The binder covered a surface of a bacterial FeS cluster biogenesis domain-containing protein formed by a short helical stretch, the N-terminal segment and neighbouring loops.

Target sequence: MFGLTSKEVQITPEALDYLQKQVLEVDDAIGIKLMILTGKGCSGNEYDMKPLTSENITNNDDVIEYEGKLKLIIPKKDGLRFFGTKIDYITDNLGSSRIVIVNPNETARCGCGESISF

Starting binder sequence: GPDTLVMTFEVEADGRTYRKRLRLRKDGDYPVEALASAEIQRDLRANVAAMLEGNPEESDATLERLARNFLKHKFAQLLQ

The 80-residue binder met this surface mainly through its second and third helices. All structures and outcomes here were computed, and no affinity was measured. Each round mutated the reference, the best design up to that point.

Round 1 changed V to Y at position 48, F to N at 70 and Q to Y at 77, and the modelled interaction got much weaker. N70 still lay against target L80 and F83, but offered an amide to greasy side chains. Y77 rested on target K7 without the former hydrogen bond to E8, while Y48 remained peripheral.

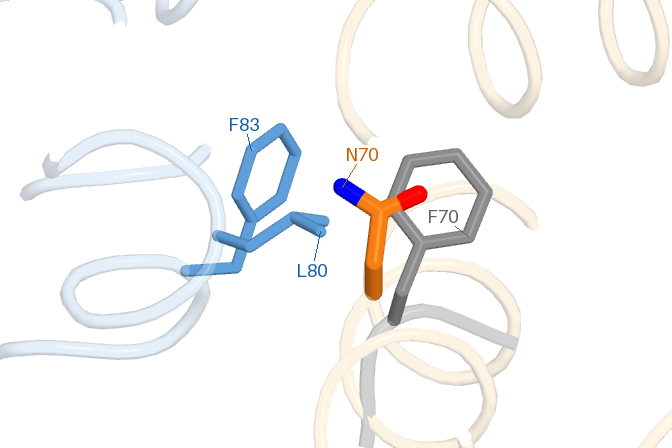
F to N at position 70 beside target L80 and F83, with the old side chain gray, the new one orange and target residues blue. Each close-up shows one of several predicted models, with close polar atoms joined by dashes; some don't hold up in repeat predictions, and the text doesn't count them.

Round 2 introduced N to K at position 55, R to A at 65 and F to W at 70, and scored below the reference. K55 lost a hydrogen bond to the target K77 backbone and brought positive charge near target R81. A65 gave up the contacts with target T107 and F118, whereas W70 kept the partners of F70.

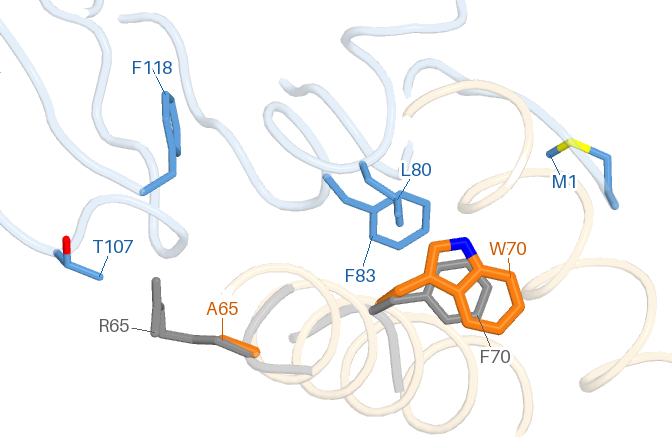
F to W at position 70 and R to A at 65, with target L80, F83, T107 and F118.

In round 3, A to S at position 50, L to R at 66 and Q to M at 77 were predicted to destabilize the complex severely. S50 only grazed target K76, and M77 could not hydrogen-bond to target E8. R66 reached target F118 but placed its charge beside R81, a likely source of repulsion.

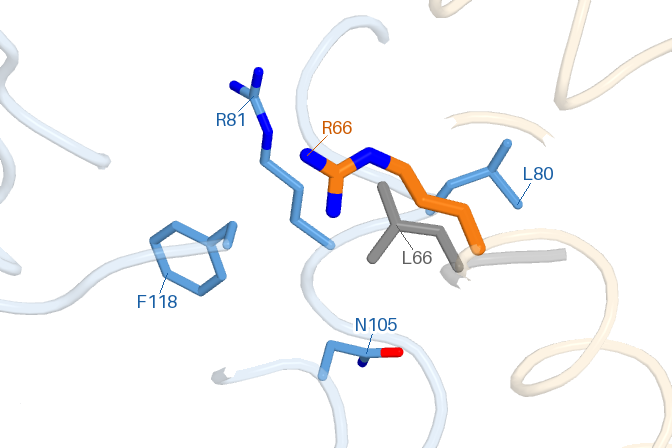
L to R at position 66, with target L80, R81, N105 and F118.

Round 4 combined D to V at position 43, G to N at 54 and R to T at 65, and scored far below the reference. V43 stayed against target F2 and N54 gained contact with target K77. The evident loss was at 65, where threonine, probably too short, reached neither target T107 nor the F118 backbone.

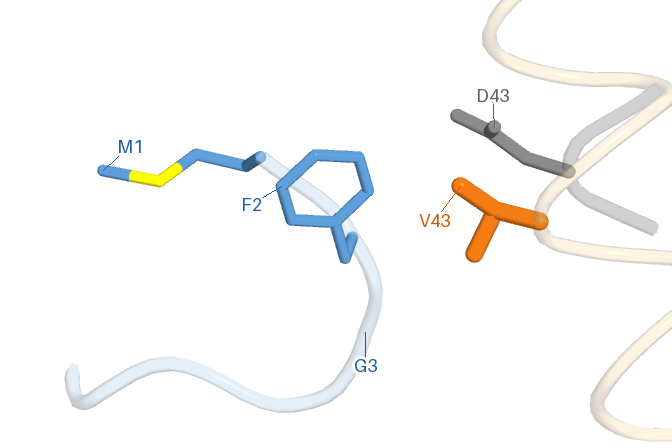
D to V at position 43, with target M1, F2 and G3.

With M to L at position 51 and H to V at 73 in round 5, the modelled interaction got stronger. L51 retained target R81, and binder N47 now touched target L80. V73 exchanged the histidine's contacts with target K7, E8 and G84 for one with F83. Compact hydrophobic side chains may have fitted better, though neither was tested alone. Both entered the new reference.

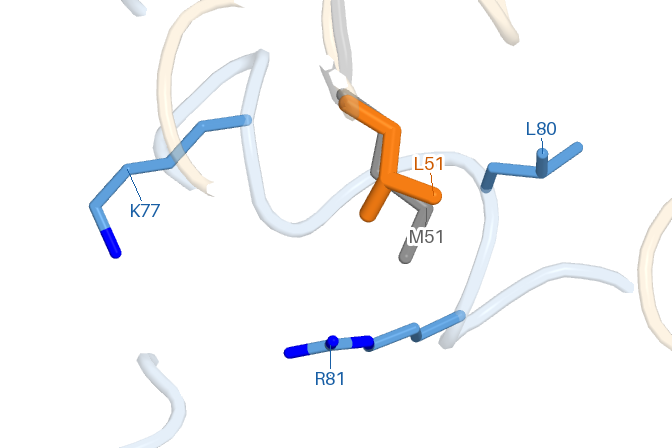
M to L at position 51, with target K77, L80 and R81.

The round 6 mutations, D to N at position 43, L to E at 51 and E to A at 58, were expected to hurt. N43 still touched target F2. The salt bridge to target R81 moved from binder position 58 to 51, which put a carboxylate against nonpolar target L80, plausibly at a cost in desolvation.

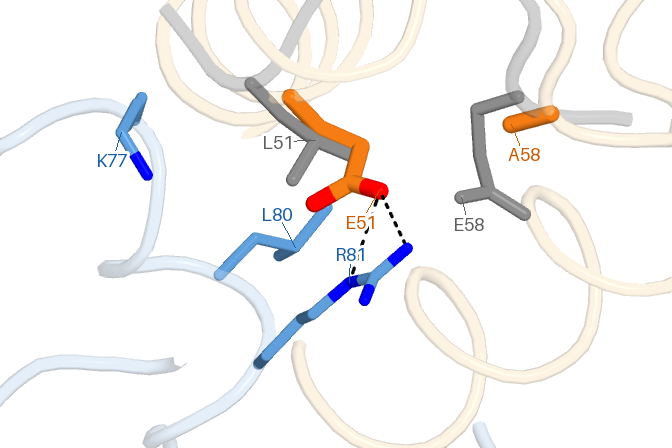
L to E at position 51 and E to A at 58, with target K77, L80 and R81.

Round 7 brought V to A at position 32, D to I at 43 and N to Y at 47, which together were predicted to stabilize the complex. Y47 spread across target G3, L4, G79, L80 and F83, and hydrogen-bonded to D62 and the L4 backbone, uniting a broad ring with a polar tip. I43 traded target F2 for M1, which binder E39 and I40 also engaged. A32 lay away from the interface. All three were carried into the reference, where L51 now also touched target L80 and V73 sat against target E8 and G84.

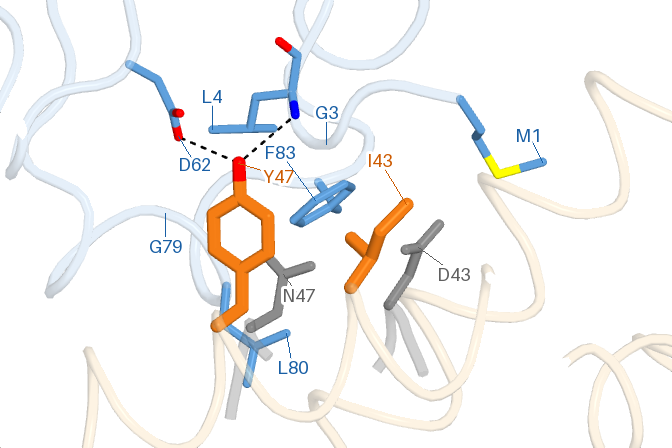
N to Y at position 47 and D to I at 43, with target M1, L4, D62, L80 and F83.

Round 8, R to K at position 42 and Q to N at 77, scored about level with the reference and was not kept. Position 42 had been marginal to the interface, and the shorter amide of N77 preserved the hydrogen bonds to target E8 and the K7 backbone.

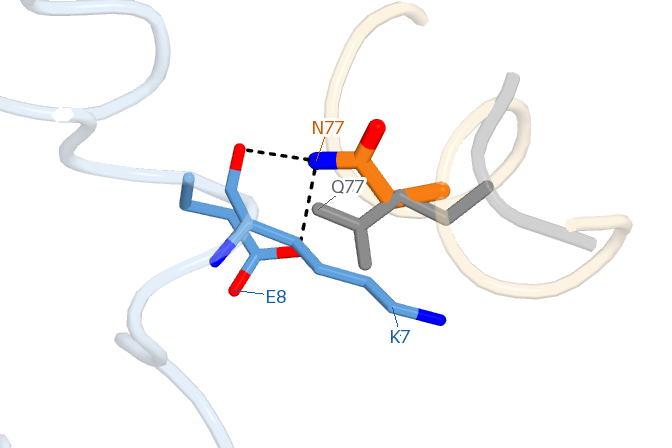
Q to N at position 77, with target K7 and E8.

In round 9, L to Q at position 44 and V to I at 73 weakened the modelled interaction. Q44 lost a faint contact with target L80, and I73 kept target G84 but not E8. The binder's second helix also exchanged target M1 for F2. These modest shifts did not clearly explain the result.

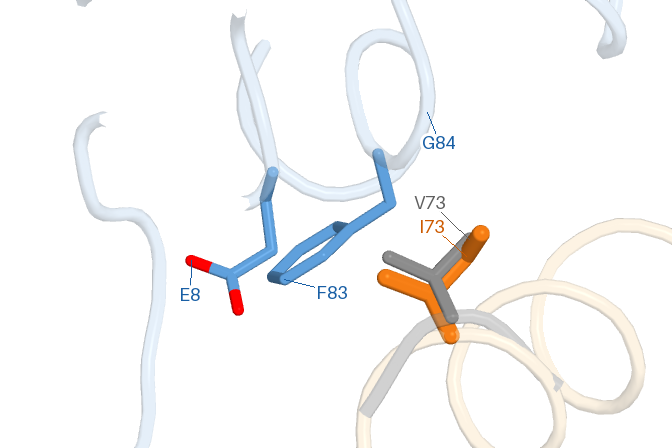
V to I at position 73, with target E8, F83 and G84.

Round 10 changed L to Y at position 44, Q to R at 77 and L to R at 78, and was predicted to destabilize the complex. Y44 gained target L80, but R77 lost target E8 despite their opposite charges, keeping only the K7 backbone bond. R78 left target M1, as did binder E39 and I40.

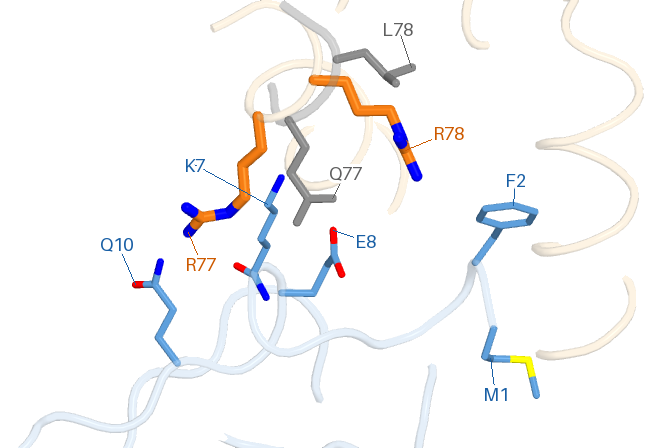
Q to R at position 77 and L to R at 78, with target M1, K7 and E8.

Y to Q at position 47 and L to Y at 66, in round 11, left the modelled interaction essentially unchanged, and the reference stood. Q47 kept target L80 and F83 and bonded to the F2 and L80 backbones, but lost L4 and D62. Y66 added target F118 and a hydrogen bond to R81, so gains may have offset losses. Binder E39 and I40 released target M1 here too, suggesting that those contacts were not essential.

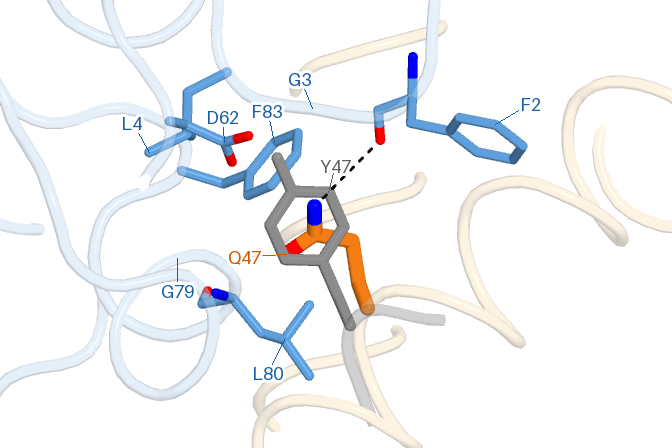
Y to Q at position 47, with target F2, L4, D62, L80 and F83.

Round 12 paired V to L at position 48 with L to S at 51 and scored below the reference. L48 reached target L80, and S51 hydrogen-bonded to target R81. Together they apparently did not replace the nonpolar cover that L51 had given both residues.

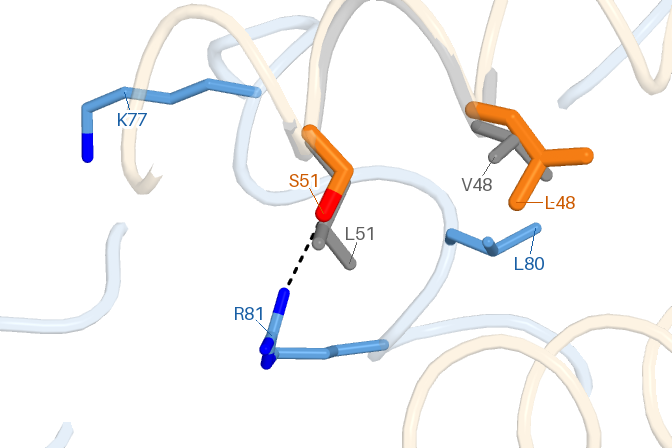
L to S at position 51 and V to L at 48, with target K77, L80 and R81.

In round 13, L to I at position 51, N to L at 55 and F to Y at 70 were expected to hurt. The β-branched I51 touched target L80 but no longer R81, and L55 stayed peripheral. Y70 retained target L80 and F83 and bonded to the F2 backbone, while the binder's second helix shifted from target M1 to F2. An extra hydrogen bond thus did not ensure a better prediction.

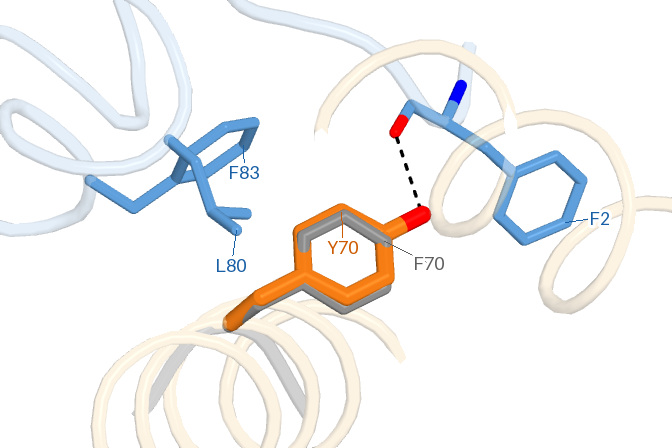
F to Y at position 70, with target F2, L80 and F83.

Round 14 changed L to F at both positions 51 and 66, with no clear predicted effect, and was not retained. Both rings preserved the leucines' contacts, and F66 added target F118. However, binder E58 lost its salt bridge to target R81, and binder N69 its hydrogen bond to target N105, perhaps cancelling the benefit.

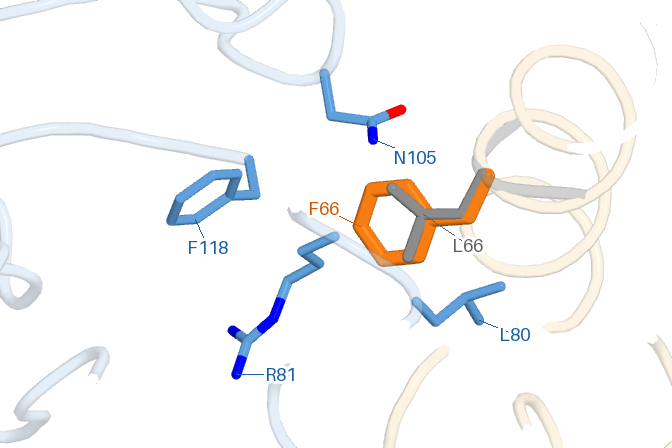
L to F at position 66, with target L80, R81, N105 and F118.

The modelled interaction became far weaker in round 15, with L to P at position 51, F to R at 70 and Q to M at 77. P51 withdrew from the target and probably strained its helix. R70 bonded to the target F2 backbone but set a charge against L80 and F83. M77 touched target K7 and E8 without hydrogen-bonding to either.

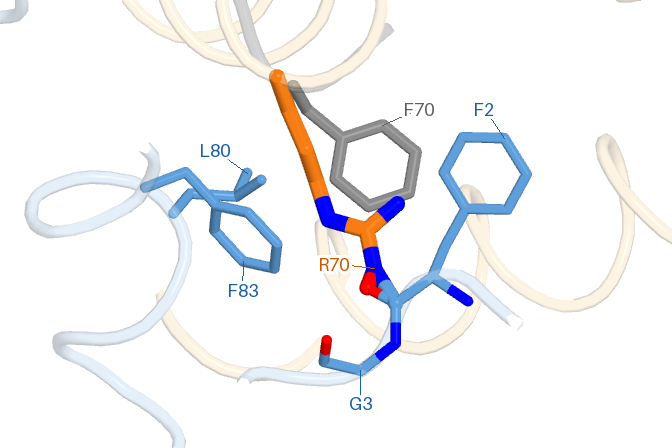
F to R at position 70, with target F2, L80 and F83.

Round 16 introduced V to I at position 48, L to V at 66 and V to Q at 73, and was expected to hurt substantially. The shorter V66 kept target L80 and N105 but missed R81. Neither I48 nor Q73 held a lasting contact with the target, so the interface thinned at several places.

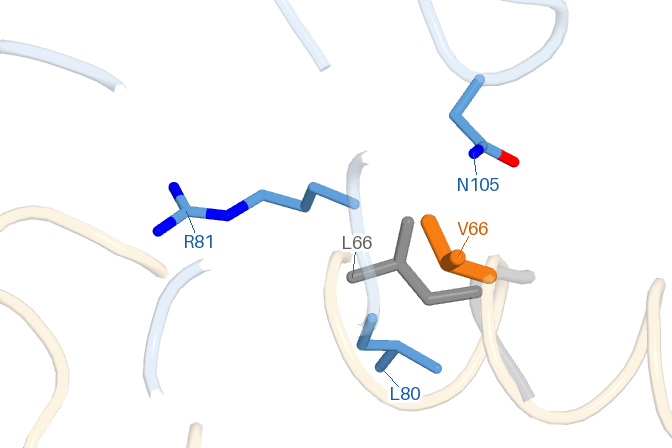
L to V at position 66, with target L80, R81 and N105.

The best design overall came from round 7. It carried A32, I43, Y47, L51 and V73, scored far above the start and had a confidently predicted interface.

Final binder sequence: GPDTLVMTFEVEADGRTYRKRLRLRKDGDYPAEALASAEIQRILRAYVAALLEGNPEESDATLERLARNFLKVKFAQLLQ

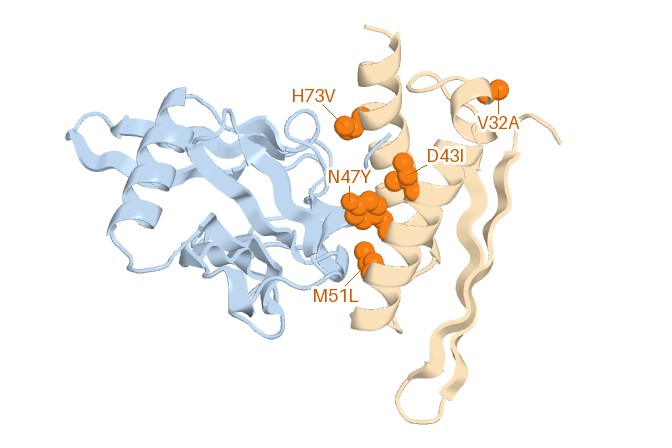
The whole final complex, with the target pale blue, the binder pale orange and side chains that differ from the start as orange spheres.

Because mutations came in groups, the preferences at single positions were inferences. The predictions favored nonpolar cover of target L80, F83 and the stem of R81, supplied by binder Y47, L51, L66 and F70. Tyrosine at 47 also reached target L4 and D62, although glutamine was tolerated alongside Y66. Positions 51 and 66 suited leucine and accepted phenylalanine as a pair, while every replacement of F70 came in a lower-scoring design. Around this centre, the predictions favored I43 near target M1, compact V73 by target E8 and G84, and an amide, Q or N, at 77 for target K7 and E8. The best design also kept salt bridges from E58 to target R81 and from K74 to target E8, and hydrogen bonds from R65 to the target F118 backbone and from N69 to target N105 and the F83 backbone. The predictions argued against positive charge beside target R81, small polar or charged replacements at 51 and 70, β-branching at 51 or 66, proline at 51, shortening R65 and losing the amide at 77.